# Side-chain edits in a minibinder against SycN

A phenylalanine on a β-strand marks the binding site on the type III secretion chaperone SycN, a surface that spans a sheet and a neighbouring leucine-rich helix. All structures here are computed models of the complex, and all outcomes are predictions drawn from them rather than measurements.

Target sequence: MDWRNNVITELGEGMGIRGLDFGDTGVVCFQIEGAGSLYMEQKEDGILMYLVREMDSFNSLPILERALAECHYKKSFPYPLQVGVQENQLFICLFIHDVDFNRPSVESAMQFLMNKVDELKL

The starting 78-residue minibinder, which is the first baseline: MIKEEFYASISIEEGKLVNNAYLVEKSENGNLRAFISNPYADGEEYKGSAEEVMKKGKPISKEEYKTYKLFFEVLRRL

Co-folded model of the target and the binder:
Amino acid sequence: MDWRNNVITELGEGMGIRGLDFGDTGVVCFQIEGAGSLYMEQKEDGILMYLVREMDSFNSLPILERALAECHYKKSFPYPLQVGVQENQLFICLFIHDVDFNRPSVESAMQFLMNKVDELKL
Amino acid sequence: MIKEEFYASISIEEGKLVNNAYLVEKSENGNLRAFISNPYADGEEYKGSAEEVMKKGKPISKEEYKTYKLFFEVLRRL
Repeated sequence: MDWRNNVITELGEGMGIRGLDFGDTGVVCFQIEGAGSLYMEQKEDGILMYLVREMDSFNSLPILERALAECHYKKSFPYPLQVGVQENQLFICLFIHDVDFNRPSVESAMQFLMNKVDELKL
Repeated sequence: MIKEEFYASISIEEGKLVNNAYLVEKSENGNLRAFISNPYADGEEYKGSAEEVMKKGKPISKEEYKTYKLFFEVLRRL
């Protein structure tokens, strides 16, 4: 959808990235220093946003326990969070409906995920 | 008439933690059917106890259930 690309292009320009859009894949990826890889992926009714972080093999269980406690068992506001593990990577994701897909809300959701990474000392 | 409820859980499968999302269908006659989605399955009929899912699972909204299924699609690509 062209309007979703307009939002992403504006977001990218604010970050110093020109011409950012979903492309043919429907996926945008950001490398965020100190946080990991953040993805936005187009879906039928909105955007799936997820952050991928490599877990330290020496500390993976305590990190997972904290992530589950804070993201799975506790309600998160303004976004419910889903936590997943695959291989040695932790995933934290949320969904932004099209009615809420605008630059301020996307920036807020990104900051929310990054704050969660910091709070959990991931 | 069928009523739907949604649940999430974390299980251990072959030594690995696995996120699961369930749809539980409640028939008027009291029969229960459960369907499981996770990184390895997409809406398959659950062979375990639907009652156990309801007792031990975390109740989630329909929207959260849909988000889990979208998330599992991502995990299957990885």

Each mutant is compared with the baseline, the best design so far, and only edits that improve on it are carried forward.

## Y68→F

Binder Y68, in helix 2, rests against target Q82. With phenylalanine here, the modelled interface deteriorates. No reliable pose emerges, but since only the hydroxyl is removed, that group probably matters.

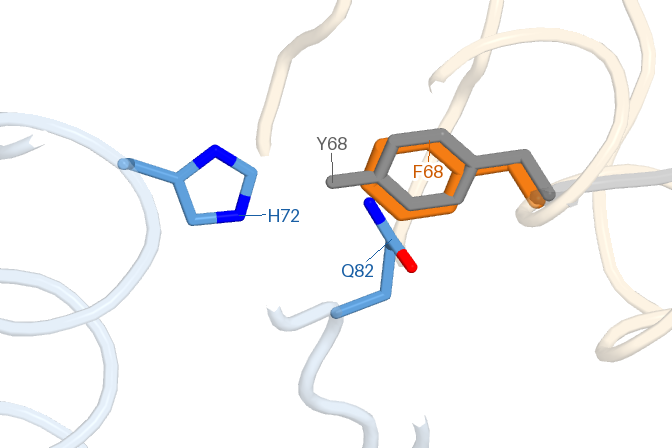
Y68→F near target H72 and Q82, with the old side chain gray, the new one orange and target residues blue. Only one of the repeated predictions is pictured each time, with dashes for its possible hydrogen bonds; some don't hold up in repeat predictions, and the text doesn't count them.

## N19→L

On binder strand 2, N19 hydrogen-bonds to the backbone of target V83. The leucine mutant is predicted to bind worse. Its placement is uncertain; leucine may give up the bond without fitting well enough to compensate.

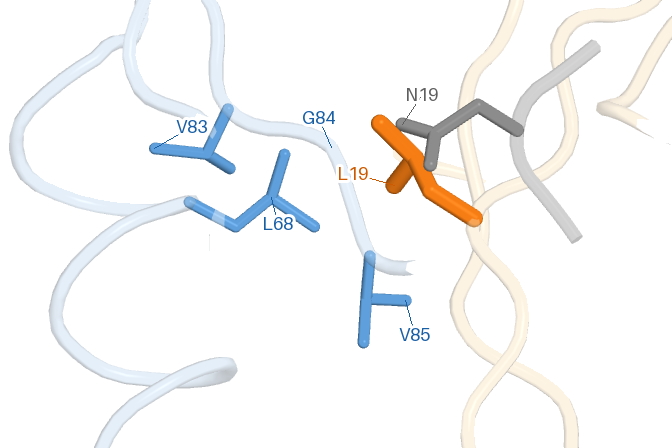
N19→L beside target L68, V83, G84 and V85.

## K58→T

Binder loop residue K58 lies against target H72 and hydrogen-bonds to its backbone. Threonine is predicted to be harmless but no better, so the baseline stays. T58 touches target L68 and H72, while binder A8 and I10 gain helix contacts, perhaps offsetting the lost bond.

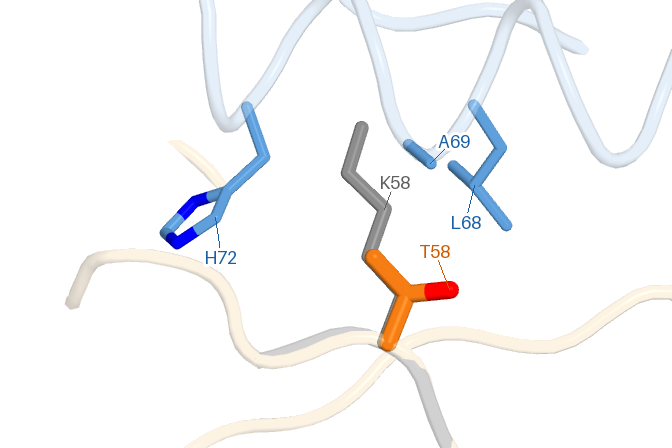
K58→T near target L68, A69 and H72, with the old binder laid onto the new pose.

## R77→Y

Binder R77, in helix 2, forms a salt bridge with target E41 but sits near the like charge of target K43. Tyrosine is predicted to be harmful. The model gives no dependable pose; losing the bridge plausibly outweighs any relief from repulsion.

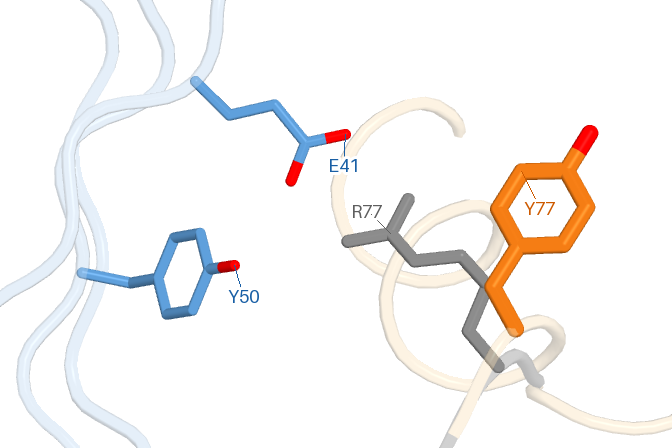
R77→Y with target E41 and Y50.

## E73→R

In the same helix, binder E73 makes a salt bridge with target K43. The modelled interface deteriorates when the charge is reversed. New contacts cannot be assigned, but arginine would be expected to repel the lysine.

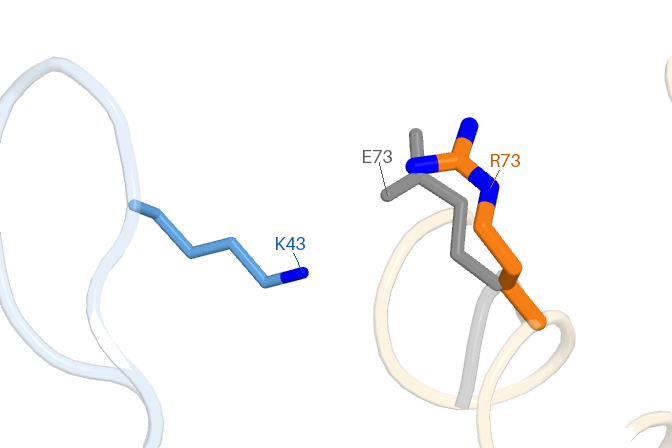
E73→R beside target K43.

## E64→Q

Binder E64, early in helix 2, contacts target P80. With glutamine the modelled interface improves greatly, and this mutant becomes the baseline.

Q64 hydrogen-bonds to the backbone of target C71 and L81 and lies against target P80 and Q82. Its amide can donate hydrogen bonds to backbone carbonyls, which a carboxylate cannot, and this likely explains the gain. Elsewhere, binder Y68 gains a bond to the target V83 backbone, binder I10 and N19 add packing, and binder K58 loses its backbone bond.

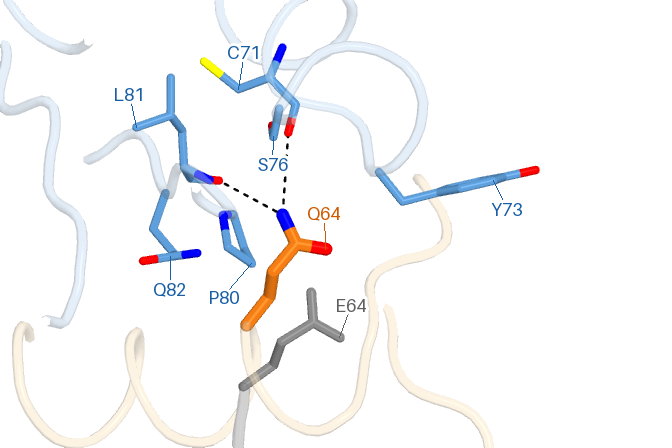
E64→Q among target C71, P80, L81 and Q82.

## R77→H

Binder R77 still pairs with target E41 in this baseline. The histidine mutant is predicted to bind worse. H77 makes no lasting contact, and the bridge from binder E73 to target K43 also disappears. Like tyrosine, histidine probably lacks the charge and flexible reach needed here.

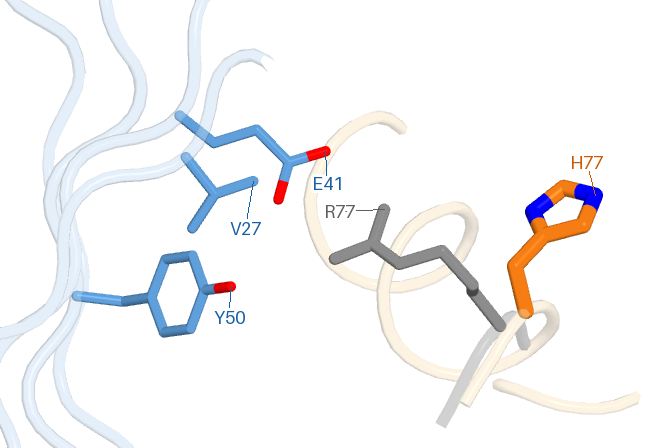
R77→H near target V27, E41 and Y50.

## I10→S

On binder strand 1, I10 nestles against target L64 and L68. Serine is predicted to be very harmful. It only grazes target L68 and C71, and the pose shifts: binder I12 moves onto the target helix, while binder Q64 loses its hold on target L81 and Q82. The isoleucine appears to be a hydrophobic anchor that positions the binder.

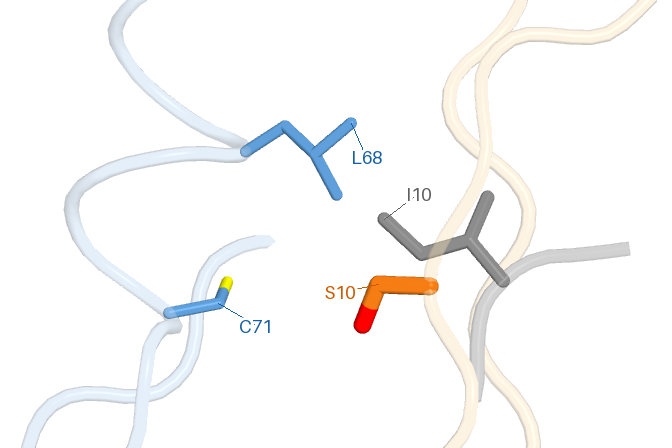
I10→S near target L68 and C71, with the old binder laid onto the new pose.

## I10→R

Arginine replaces the same binder isoleucine, opposite target L64 and L68. The modelled interface deteriorates sharply, leaving no credible pose. Together with serine, this suggests that the leucine patch needs a nonpolar partner and that length is no substitute.

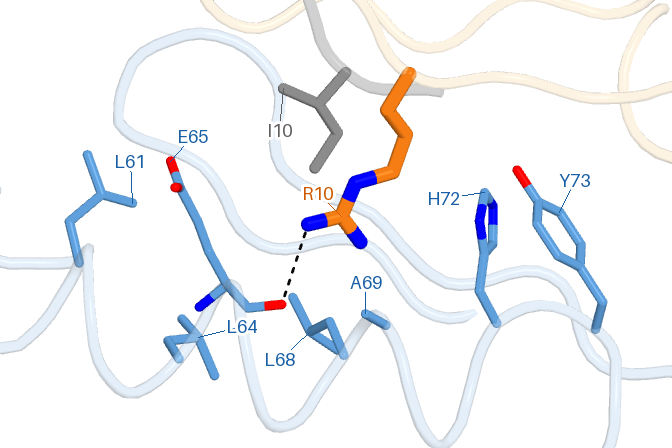
I10→R facing target L61, L64, E65 and L68.

## L75→E

Binder L75, in helix 2, touches target Q86 and F91, and its backbone hydrogen-bonds to that glutamine. The glutamate mutant is predicted to bind far worse. Its geometry is unresolved, but partly burying a charge beside an aromatic ring is likely to be costly.

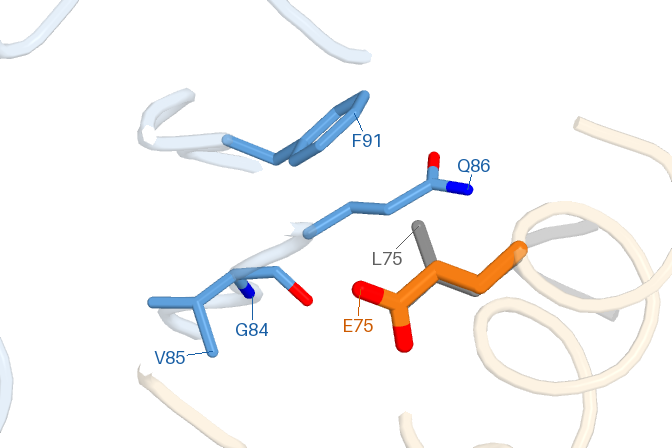
L75→E with target G84, V85, Q86 and F91.

## L78→N

The binder's terminal residue, L78, leans on target F91. Asparagine here is predicted to be harmful. N78 keeps no stable contact with the target, presumably because a small polar amide prefers water to the ring.

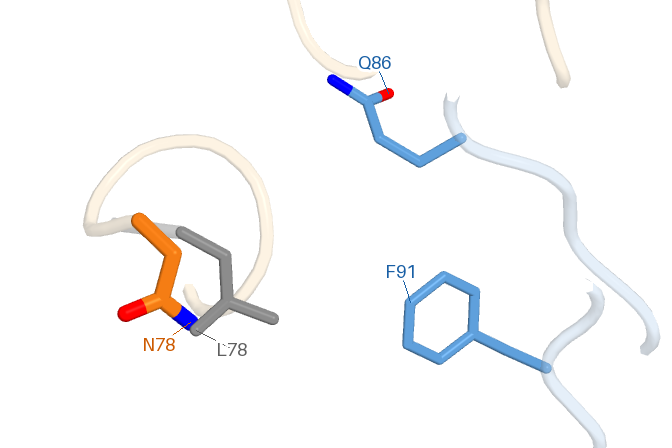
L78→N near target Q86 and F91.

## T67→Y

From helix 2, binder T67 meets Q82 and F95 on the target sheet. With tyrosine, the modelled interface deteriorates severely. No trustworthy pose results; the large ring may simply not fit between helix and sheet.

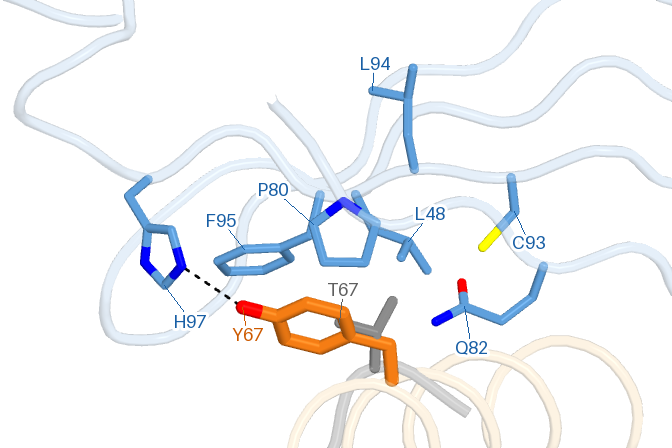
T67→Y among target P80, Q82, C93, F95 and H97.

## N19→V

Binder N19 now touches target G84 as well as bonding to the target V83 backbone. Valine is predicted to be helpful and joins Q64 in the baseline. V19 contacts target L64 and V83, while binder L17 reaches target V85 and binder I10 reaches target E65.

Compact, β-branched valine suits a strand and may fit where the longer leucine does not. Leucine was tested on an earlier baseline, however, so the comparison is imperfect.

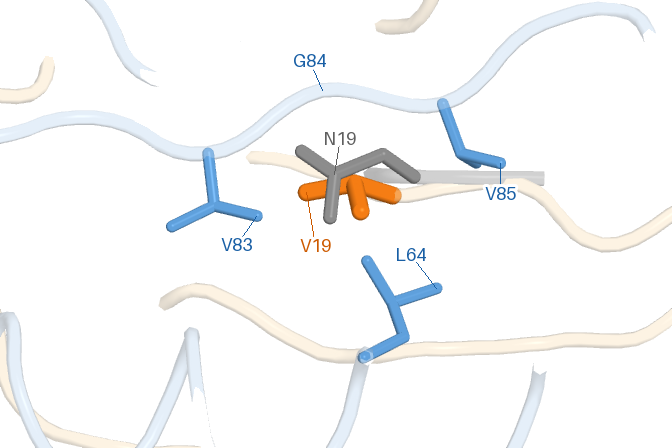
N19→V beside target L64, V83, G84 and V85.

## F71→W

Binder F71, in helix 2, sits among target Y50, G84, F91 and C93. The tryptophan mutant is predicted to bind much worse. W71 exchanges target Y50 for L48 and V83, and binder V19 loses contact with target V83. The contacts alone do not explain so large a drop, though the bigger ring may crowd the pocket.

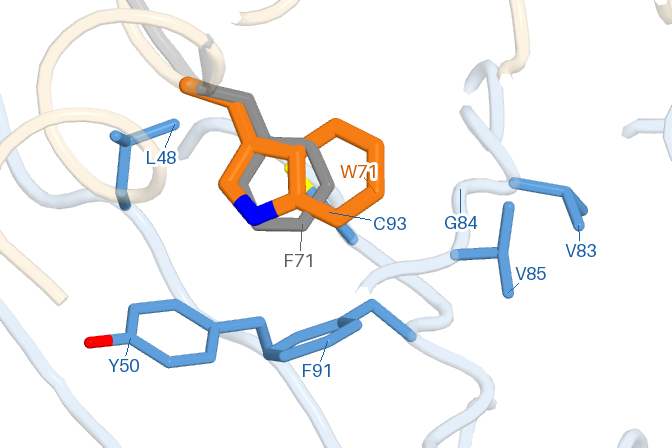
F71→W among target L48, Y50, V83, G84, F91 and C93.

## K58→V

In the current baseline, binder K58 rests on target L68. The modelled interface improves with valine, and the edit is carried forward. V58 touches target L68 and H72. Neighbouring binder P59 gains contact with target H72 and a backbone-to-backbone hydrogen bond with target Y73, although binder V19 loses target V83.

Valine may seat the loop more snugly. Similarly shaped threonine was neutral, which could reflect its polar hydroxyl or the earlier baseline.

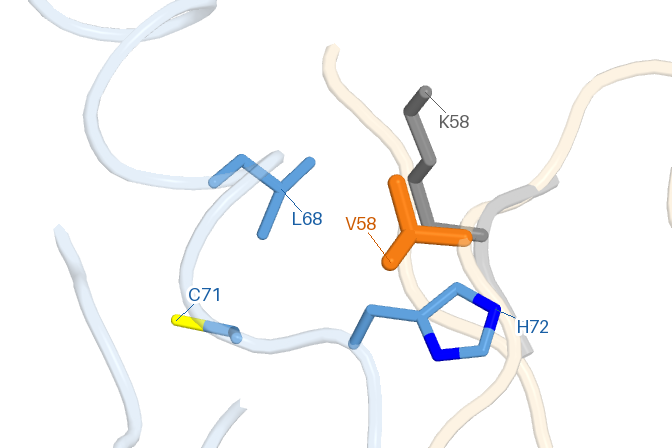
K58→V with target L68, C71 and H72.

## L75→N

Asparagine replaces binder L75, which lies against target Q86 and F91. The modelled interface is essentially unchanged in quality, and the baseline keeps leucine. N75 loses the packing but hydrogen-bonds to target Q86. This tolerance suggests that glutamate's penalty comes mainly from its charge.

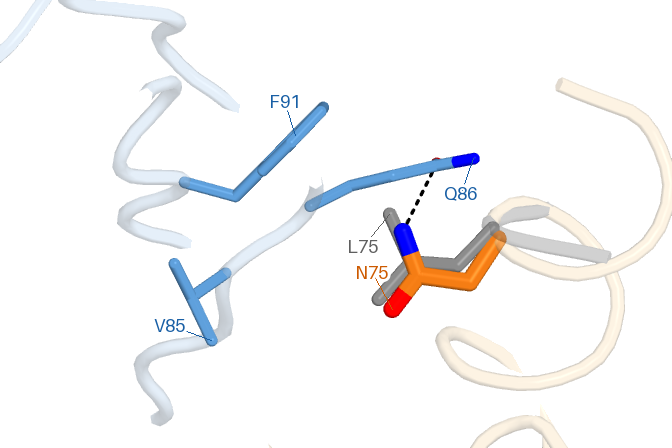
L75→N beside target V85, Q86 and F91.

## E64→Q + N19→V + K58→V

The best design combines these edits. It has a confidently modelled interface and is predicted to bind far better than the start.

Final sequence: MIKEEFYASISIEEGKLVVNAYLVEKSENGNLRAFISNPYADGEEYKGSAEEVMKKGVPISKEQYKTYKLFFEVLRRL

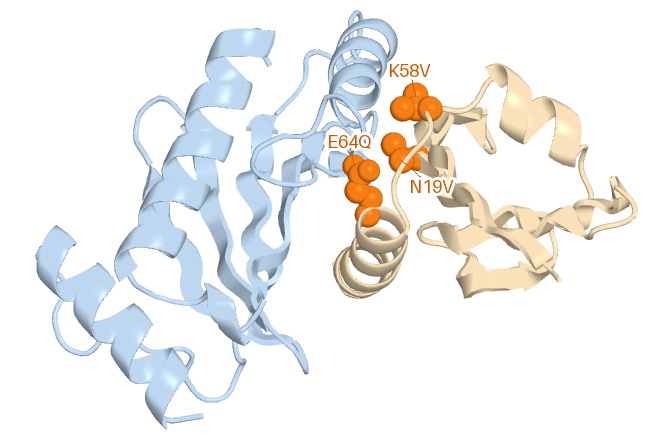
The final complex, with the target pale blue, the binder pale orange and side chains that differ from the start as orange spheres.

## What SycN wants from a binder

Against the target helix bearing L64 and L68, the predictions favor branched hydrophobic side chains: binder I10, V19 and V58. On the target sheet, they favor a small residue at binder position 67, phenylalanine at 71 and a nonpolar residue at 78, the last two meeting target F91. Binder position 75 accepts either leucine or neutral asparagine.

Among polar groups, the predictions favor binder Q64 and Y68, which hydrogen-bond to the target backbone, and binder E73 and R77, which complement target K43 and E41. They disfavor larger rings at binder positions 67 and 71, polar or charged residues at 10, leucine at 19, negative charge at 64 or 75, and edits that break either salt bridge.